ATP-binding protein from a Chloroflexota bacterium: a minibinder, mutation by mutation

The target is an ATP-binding protein from a Chloroflexota bacterium; the stretch modelled here may be one domain of it.

Target sequence: MTSERPLLQRDVEYRPAVPASLEAIHSELDQFCTLVSSELKASVTERWKLEFFTACSEICANIIQHAFTGSHQQGTMLLHLSLYGDRIEVEITDDGVLFDEQPGATDPASGPDAGIPESGRGLQVARALMDTVRYRRSEESKNQWLLVKKLP

Starting binder, 67 residues: NEELEEMREQLEVRLKYHIKDLRSFLREAAEKGELDEPETVRVIRIVSERIIERMEELEEVERRLRQ

The predicted pose of the binder on its target:
């Protein structure tokens, strides 16, 4: 965590985060890639965009499913998009049911983020398409996801 | 069923954008003559398999909604 300053940064809130919010999330990701291309004076490839959009969509869809579990209360999701010199970082925060409190805990040594079950197909896809996908519980007891994709 | 309707909506949005993004990528790869490159084939497989899984889930949700 870094004294490094981003070249671009966007912060977006979805309150509540509902299935319809996925439309707005996809629009925001597309707009951010347009800003990135403008900043770099070069287009990212369509393969890079497909990988980026697919990975982000998988994580966001999983979060939205958690936000509606067992409650009338709607969840909030924050999307923080940052461009650095060599990569894009996406931080996704939600106040839903904590991911690492799910029943049927997996083997803690099964991966670098041992508190995250490997049973989720979407998480598996996101990890295949990103350079980094990490989960942590924030100090405020919120879910916090970090996704990193290197520029082409 | 409200839960099933929400699942349907989510699946429809995810499919719409996965398909849109795959189509854009395939158009570019074809124009560049790169459809048989190893990384192109890898990405096509991952995204296509995920699209098929979502289509199967959507079909099941729609079947339950008709009951």
């Amino acid at each position: 965590m870094t004294s490094e300053r981003p070249l671009l940064q966007r912060d977006v809130e979805y309150r509540p985060a509902v299935p319809a919010s996925l439309e707005a999330i996809h629009s925001e990701l597309d707009q951010f890639c347009t800003l990135v291309s403008s900043e770099l004076k070069a287009s990212v490839t369509e393969r890079w965009k497909l990988e980026f959009f697919t990975a982000c969509s998988e994580i966001c869809a999983n979060i939205i499913q958690h936000a509606f579990t067992g409650s009338h209360q709607q969840g909030t999701m924050l999307l923080h998009l940052s461009l650095y010199g060599d990569r894009i970082e996406v931080e996704i925060t939600d106040d839903g049911v904590l991911f690492d409190e799910q029943p049927g805990a997996t083997d803690p040594a099964s991966g670098p983020d041992a508190g995250i079950p490997e049973s989720g197909r979407g998480l598996q896809v996101a990890r295949a398409l990103m350079d980094t996908v990490r989960y942590r519980r924030s100090e405020e007891s919120k879910n916090q996801w970090l996704l990193v994709k290197k520029l082409p | 069923n409200e839960e099933l309707e929400e699942m349907r909506e989510q699946l429809e949005v995810r499919l719409k954008y996965h398909i849109k993004d795959l189509r854009s990528f395939l158009r570019e790869a074809a124009e560049k003559g790169e459809l048989d490159e190893p990384e192109t084939v890898r990405v096509i497989r991952i995204v296509s398999e995920r699209i098929i899984e979502r289509m199967e889930e959507l079909e099941e949700v729609e079947r339950r909604l008709r009951q």

Every structure and every binding outcome below comes from computation, and none has been measured at the bench.

1. The first trial makes one mutation in the binder's helix 1, V13→I. With V13→I, the binder's hold on the target is predicted to tighten, by a plain margin. In the starting design, V13 rests against the target's L22. Isoleucine keeps that contact and also reaches the target's E23, while the binder's nearby Q10 gives up its contact with Q65. Isoleucine is slightly larger than valine and just as nonpolar, so the likely gain is a little more greasy surface against L22. The mutation is carried forward, and the current lead now has I13.

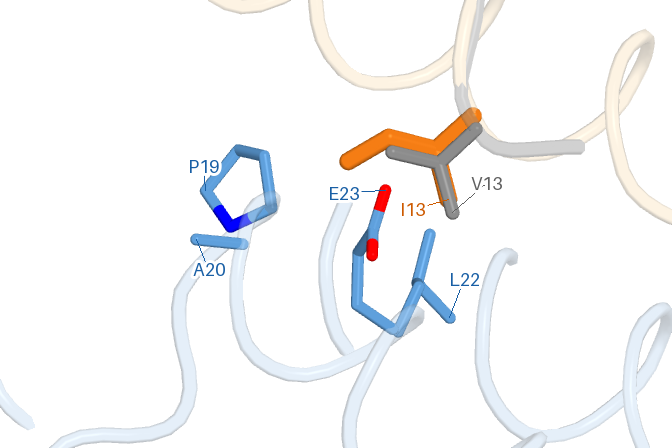
V13→I in close-up, with the old side chain in gray, the new one in orange and the target's P19, A20, L22 and E23 in blue. Dashes in these pictures mark polar contacts in a single prediction; the description keeps to bonds found in a majority of the models.

2. Trial 2 changes two neighbors in helix 2 together, E53→D + R54→V. Predicted affinity for the target after E53→D + R54→V: greatly reduced. In the current lead, both residues work through charge: E53 forms a salt bridge with the target's R121, and R54 forms one with the target's E118. The variant's placement on the target is too uncertain for its new contacts to be read. Aspartate keeps the negative charge on a shorter side chain, whereas valine has no charge to offer E118, so weakened charge pairing is a plausible cause. The trial can't say which mutation does the harm. The lead stays as it was.

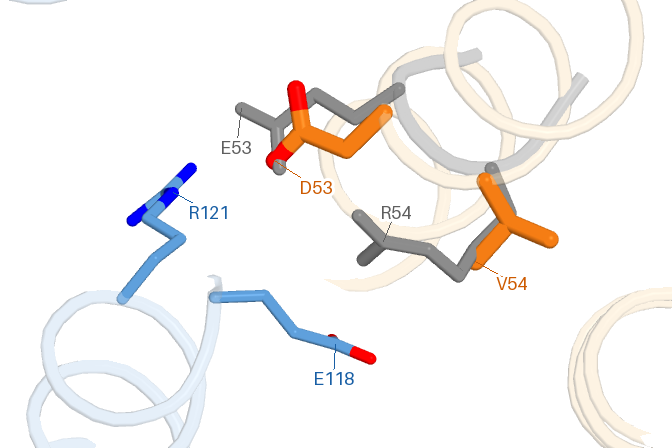
E53→D + R54→V in close-up, the variant laid onto the earlier design's pose, with the target's E118 and R121.

3. Trial 3 returns to helix 1 with E6→V + K16→R. The pair E6→V + K16→R is predicted to leave binding to the target essentially unchanged. E6 lies against the target's P19, and V6 does the same. K16 forms a salt bridge with the target's E23, and R16 keeps it, as one positive side chain can often stand in for another. The one recorded loss is next door, where the binder's Y17 no longer hydrogen-bonds to E23. Because the two mutations came together, a small gain from one could hide a small cost from the other. Neither is carried forward.

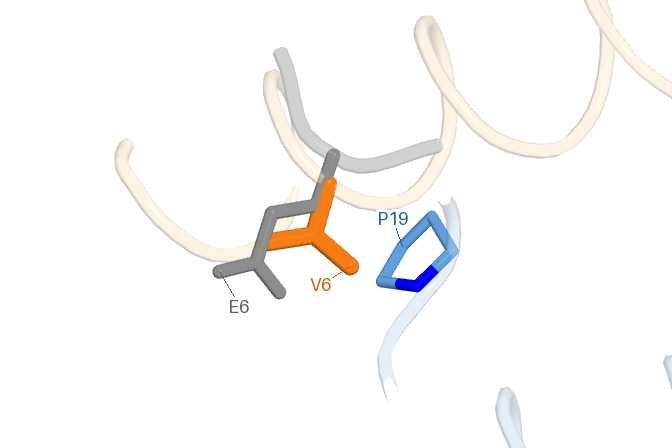
E6→V in close-up, beside the target's P19.

4. Trial 4 replaces the helix 1 tyrosine in Y17→N. Given Y17→N, the variant is expected to fall far short of the current lead in binding the target. Y17 does two jobs: it hydrogen-bonds to the target's E23, and it lies against both E23 and H26. For the asparagine variant, the model settles on no dependable placement, so there are no new contacts to compare. Asparagine is polar, but it is much smaller than tyrosine and has no aromatic ring. Losing that broad surface beside H26 probably matters. The lead keeps Y17.

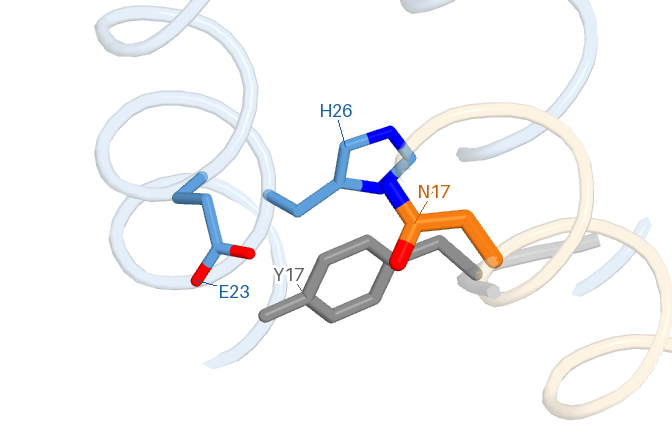
Y17→N in close-up, the variant laid onto the earlier design's pose, with the target's E23 and H26.

5. Trial 5 lengthens a small nonpolar side chain in helix 2, V47→M. V47→M was evaluated for its effect on binding to the target, and the predicted call is strongly unfavorable. V47 sits against the target's L50. In the variant, the binder adopts a different pose, and M47 has no lasting contact with the target. Methionine is nonpolar too, so greasiness alone doesn't explain the drop. Its greater length may simply not fit where valine did. V47 stays in the lead.

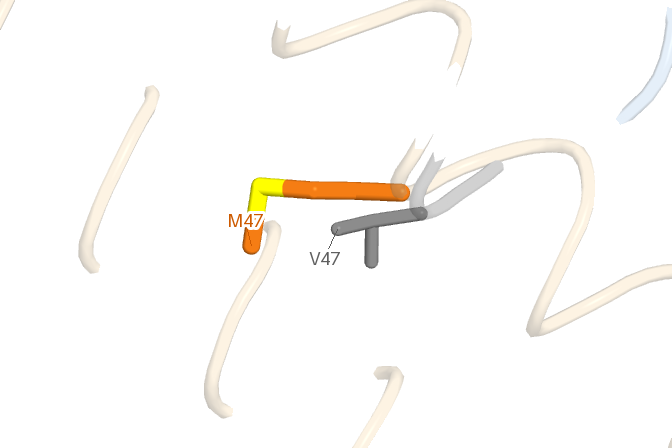
V47→M in close-up, the old binder laid onto the new pose, with no target residue close enough to be drawn.

6. Trial 6 swaps one positive residue for another in helix 2, R50→K. With R50→K, the binder's hold on the target is predicted to loosen, plainly but not drastically. R50 touches the target's E58, R121 and V125 and forms salt bridges with E58 and E118, though it also sits close to R121, which carries the same charge. K50 keeps only the contact with V125. Elsewhere, the binder's Q10 trades its contact with L22 for one with P19 and a hydrogen bond to Q65, and H18 gains a hydrogen bond to E58. One likely reading is that lysine still brings a positive charge, but no longer pairs it with an acid. The lead keeps R50.

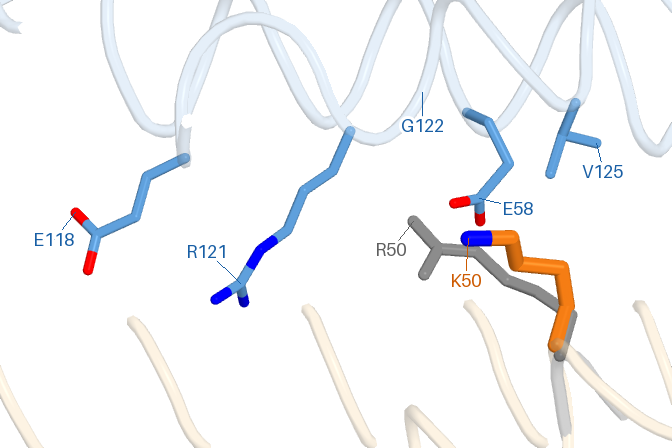
R50→K in close-up, with the target's E58, E118, R121, G122 and V125.

7. Trial 7 puts an aromatic residue in place of a charged one in helix 2, R54→Y. Predicted affinity for the target after R54→Y: greatly reduced. In the lead, R54 forms a salt bridge with the target's E118. In the variant, the binder takes up a different pose, and Y54 finds no stable partner on the target. Tyrosine is polar at its tip but carries no positive charge, so it can't replace the salt bridge. That loss is a reasonable suspect, and the R54→V half of trial 2 shares it. R54 stays.

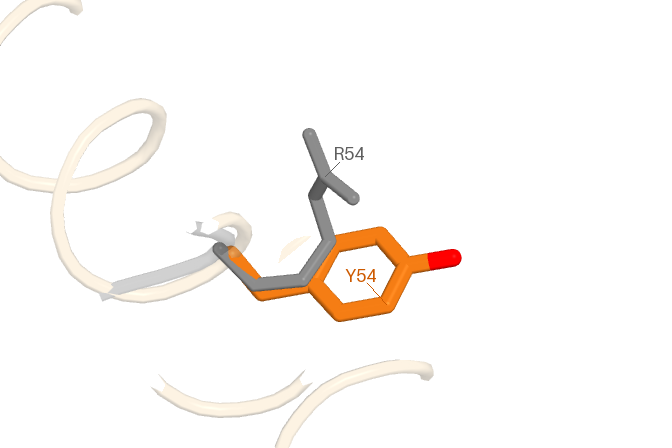
R54→Y in close-up, the old binder laid onto the new pose, with no target residue close enough to be drawn.

8. Trial 8 enlarges a nonpolar side chain in helix 2, I46→W. I46→W is predicted to weaken binding to the target by a large margin. I46 rests on the target's L129. With tryptophan there, the predicted pose changes, and W46 makes no steady contact with the target at all. Tryptophan is far bulkier than isoleucine, so the site probably lacks room for it. The lead keeps I46.

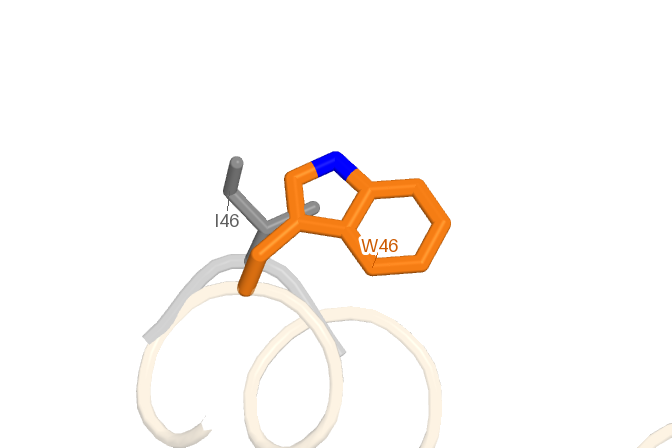
I46→W in close-up, the old binder laid onto the new pose, with no target residue close enough to be drawn.

9. Trial 9 comes back to position 50 with a small, uncharged residue, R50→S. Given R50→S, the variant is expected to surpass the current lead in binding the target, by a plain margin. On paper, arginine does far more here, with contacts to E58, R121 and V125 and salt bridges to E58 and E118. Serine only grazes E58 and V125. In exchange, the binder's H18 gains a hydrogen bond to E58, and the binder's L22 now meets the target's L50. Serine also brings no positive charge near R121, which may be why it does well where lysine did not. The mutation is carried forward, so the lead now has I13 and S50.

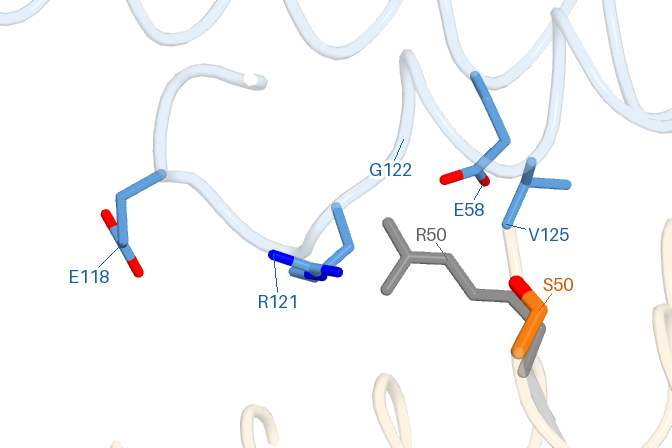
R50→S in close-up, with the target's E58, E118, R121, G122 and V125.

10. Trial 10 revisits position 6 in helix 1, this time alone, with E6→Q. E6→Q was evaluated for its effect on binding to the target, and the predicted call is neutral. E6 lies against the target's P19, and Q6 makes the same contact. Glutamine is close to glutamate in size and shape but has no charge. Since P19 has no charge to pair with, removing one from the binder would be expected to cost little. The lead keeps E6.

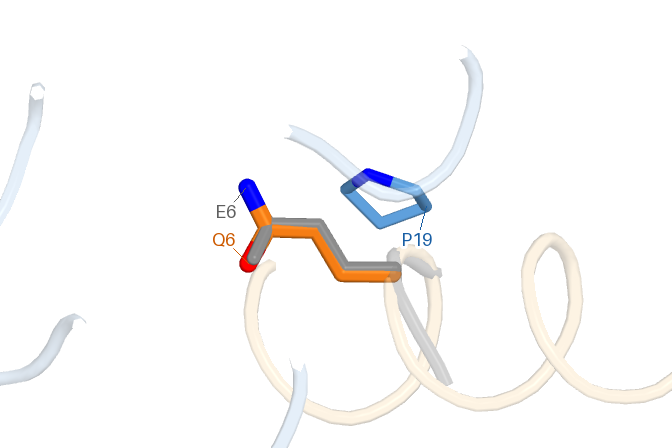
E6→Q in close-up, beside the target's P19.

11. Trial 11 tries a long, positive side chain at position 17, Y17→R. With Y17→R, the binder's hold on the target is predicted to loosen greatly. Y17 hydrogen-bonds to the target's E23 and lies against E23 and H26. A positive charge near E23 might look attractive, yet the pose shifts and R17 keeps no steady contact. Its neighbors suffer too: K16 loses its salt bridge with E23, and D21 loses its contacts with L50 and F53. Arginine, like the asparagine of trial 4, lacks tyrosine's aromatic ring, which is the simplest shared explanation. Y17 stays.

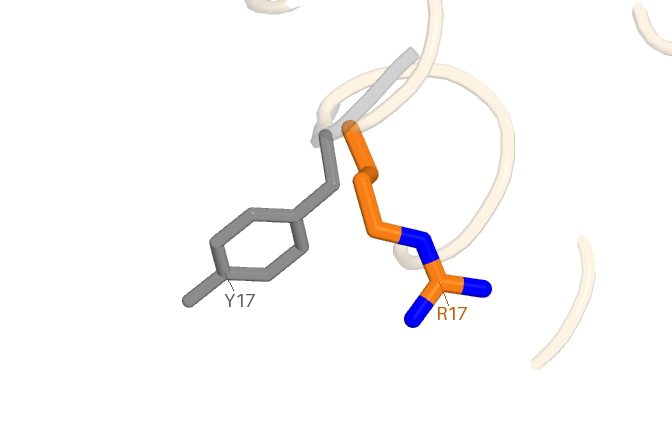
Y17→R in close-up, the old binder laid onto the new pose, with no target residue close enough to be drawn.

12. Trial 12 removes a charge near the start of helix 1, E9→Q. Predicted affinity for the target after E9→Q: essentially unchanged. E9 touches the target's P19 and A20, and Q9 keeps P19 but drops A20. Neither target residue has a charged side chain, so the glutamate's charge has no obvious partner here, and the similarly sized glutamine serves about as well. The mutation is not carried forward.

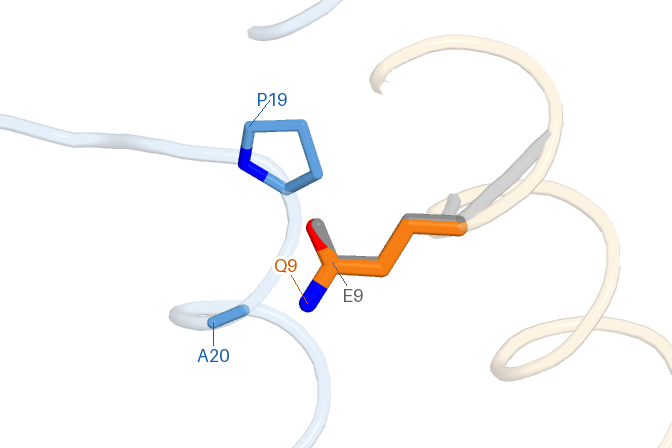
E9→Q in close-up, with the target's P19 and A20.

13. Trial 13 shrinks a large aromatic residue in helix 1, F25→V. F25→V is predicted to weaken binding to the target by a large margin. F25 spans three target residues, E46, R47 and L50. In the variant, the binder sits in a different pose, and V25 has no lasting contact with any of them. Valine is nonpolar like phenylalanine, but smaller and without a ring, so it probably can't cover the same ground. F25 remains in the lead.

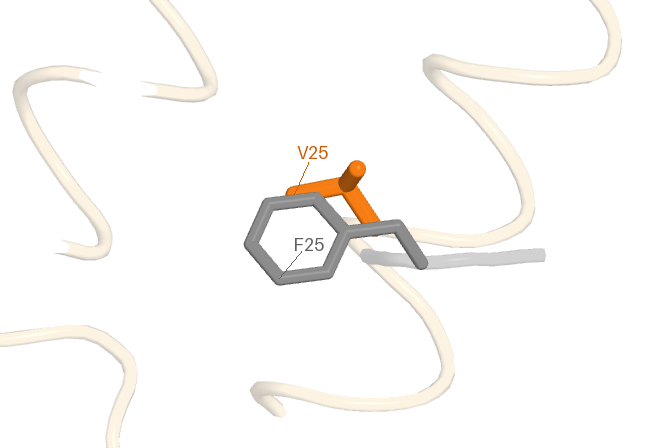
F25→V in close-up, the old binder laid onto the new pose, with no target residue close enough to be drawn.

14. Trial 14 combines a change in each helix, I13→V + V47→E. Given I13→V + V47→E, the variant is expected to fall far short of the current lead in binding the target. The first mutation undoes the change made in trial 1, giving up the larger side chain against L22. The second puts a negative charge where V47 met the nonpolar L50. The pose changes, and neither new residue holds a steady contact. A charge facing a greasy leucine is a likely problem, but the two effects can't be separated here. Neither mutation enters the lead.

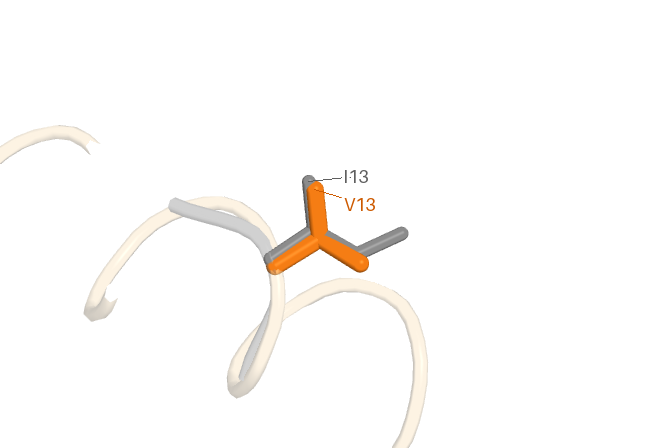
I13→V in close-up, the old binder laid onto the new pose, with no target residue close enough to be drawn.

15. Trial 15 alters two nearby helix 1 residues, L22→V + F25→W. The pair L22→V + F25→W was evaluated for its effect on binding to the target, and the predicted call is strongly unfavorable. Yet V22 still touches the target's L50, and W25 still covers E46, R47 and L50. Around them, I13 gains a contact with E23. H18 exchanges its hydrogen bond to E58 for one to T54, and D21 exchanges its contact with L50 for a hydrogen bond to H26. These contacts don't account for so large a drop, and the trial can't assign it to either mutation. The lead is unchanged.

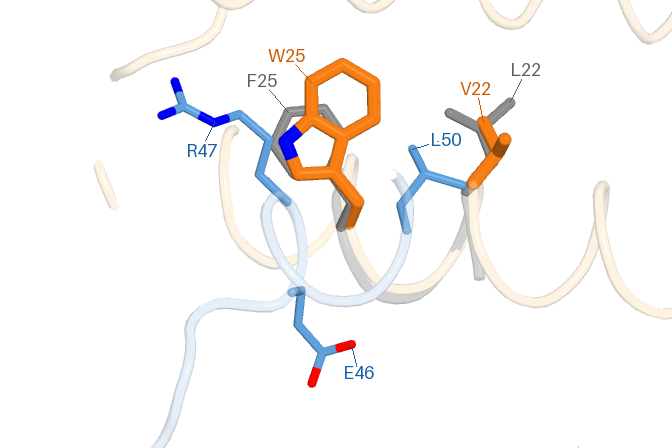
L22→V + F25→W in close-up, with the target's E46, R47 and L50.

16. Trial 16 makes the gentlest change yet at position 47, V47→I. With V47→I, the binder's hold on the target is predicted to loosen greatly. V47 rests on the target's L50, but I47 finds no steady contact, and the whole pose shifts. Isoleucine is only slightly larger than valine and equally nonpolar. Together with the methionine of trial 5, this suggests a spot with little tolerance for extra size. V47 stays.

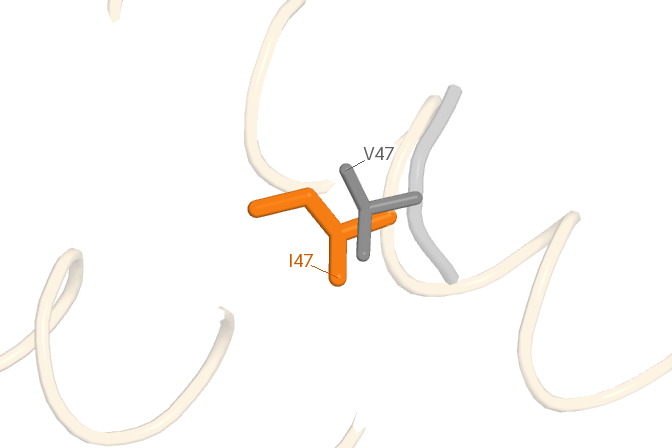
V47→I in close-up, the old binder laid onto the new pose, with no target residue close enough to be drawn.

17. Trial 17 pairs two helix 1 mutations, Q10→L + F25→H. Predicted affinity for the target after Q10→L + F25→H: plainly improved. Q10 touches P19 and hydrogen-bonds to Q65. L10 gives up that bond but meets P19, L22, A61, I64, Q65 and F68, a mostly nonpolar group that should suit leucine. H25 keeps all three of phenylalanine's contacts: E46, R47 and L50. Nearby, E3 now reaches F68 and T69, and E6 reaches F68, while R14 loses L22 and R54 loses a salt bridge with E58. The contacts point toward L10, but the share owed to each mutation remains unknown. Both are carried forward, joining I13 and S50.

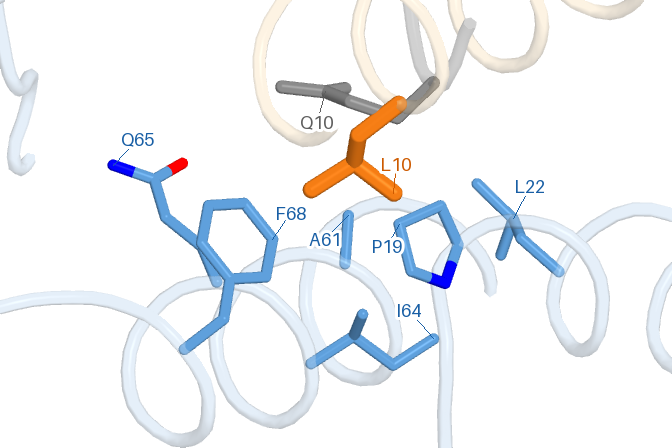
Q10→L in close-up, with the target's P19, L22, A61, I64, Q65 and F68.

18. Trial 18 tests the new histidine with H25→W. H25→W is predicted to weaken binding to the target by a large margin. W25 touches the same E46, R47 and L50 as H25. R14 regains L22, S24 gains a hydrogen bond to E46, and R54 regains its salt bridge with E58. On the other side of the ledger, E3 loses F68 and T69, and M7 loses Q65. The contact changes run both ways and don't clearly explain the size of the drop, though tryptophan's extra bulk may be poorly accommodated. The lead keeps H25.

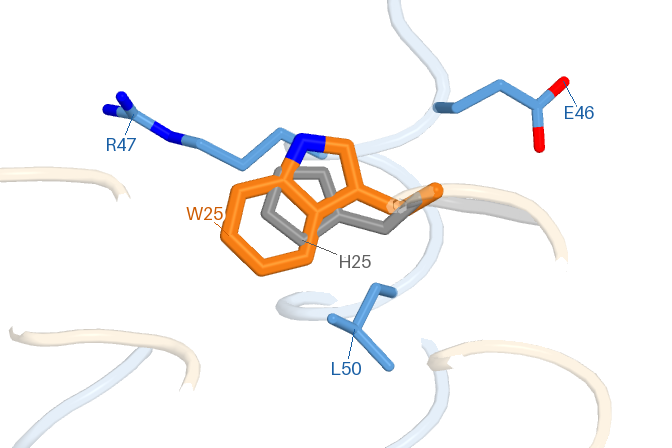
H25→W in close-up, with the target's E46, R47 and L50.

The best design of the run is therefore the one from trial 17, carrying V13→I, R50→S, Q10→L and F25→H. It is predicted to bind the target far better than the starting design does.

Final sequence: NEELEEMRELLEIRLKYHIKDLRSHLREAAEKGELDEPETVRVIRIVSESIIERMEELEEVERRLRQ

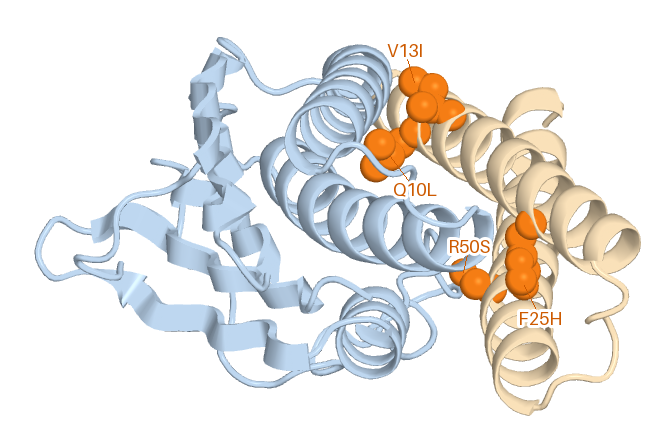
The whole final complex, with the target in pale blue, the binder in pale orange and the side chains that differ from the start as orange spheres.

What does this target want from a binder? The predictions favor a helix 1 that offers nonpolar side chains to the patch around the target's P19, L22, I64 and F68. Isoleucine at 13 is supported by a trial of its own; leucine at 10 looks well matched, but it was only tested alongside F25→H. Position 17 favors tyrosine, beside E23 and H26, since both asparagine and arginine fare much worse. Position 25, over E46, R47 and L50, favors a ring of moderate size: phenylalanine and histidine both appear in leads, while valine and tryptophan fall far behind.

In helix 2, the predictions favor valine at 47, against L50. Isoleucine and methionine each cost a great deal there, and glutamate did too, in a pair. Isoleucine at 46 is preferred to tryptophan. Arginine at 54 seems worth keeping for its pairing with the target's acids, and glutamate at 53 pairs with R121, though its replacement was only tried together with a change at 54. At position 50, small, uncharged serine is favored over arginine, and lysine does worse than arginine.

Positions 6 and 9, at the edge near P19, are forgiving: glutamine does about as well as glutamate at both. At 16, a positive charge facing E23 is present in every design, and arginine appears able to replace lysine. What the predictions advise against is extra bulk at 46 and 47, the loss of the ring at 17 or 25, and judging a mutation by its number of contacts alone, as serine at 50 and tryptophan at 25 both show.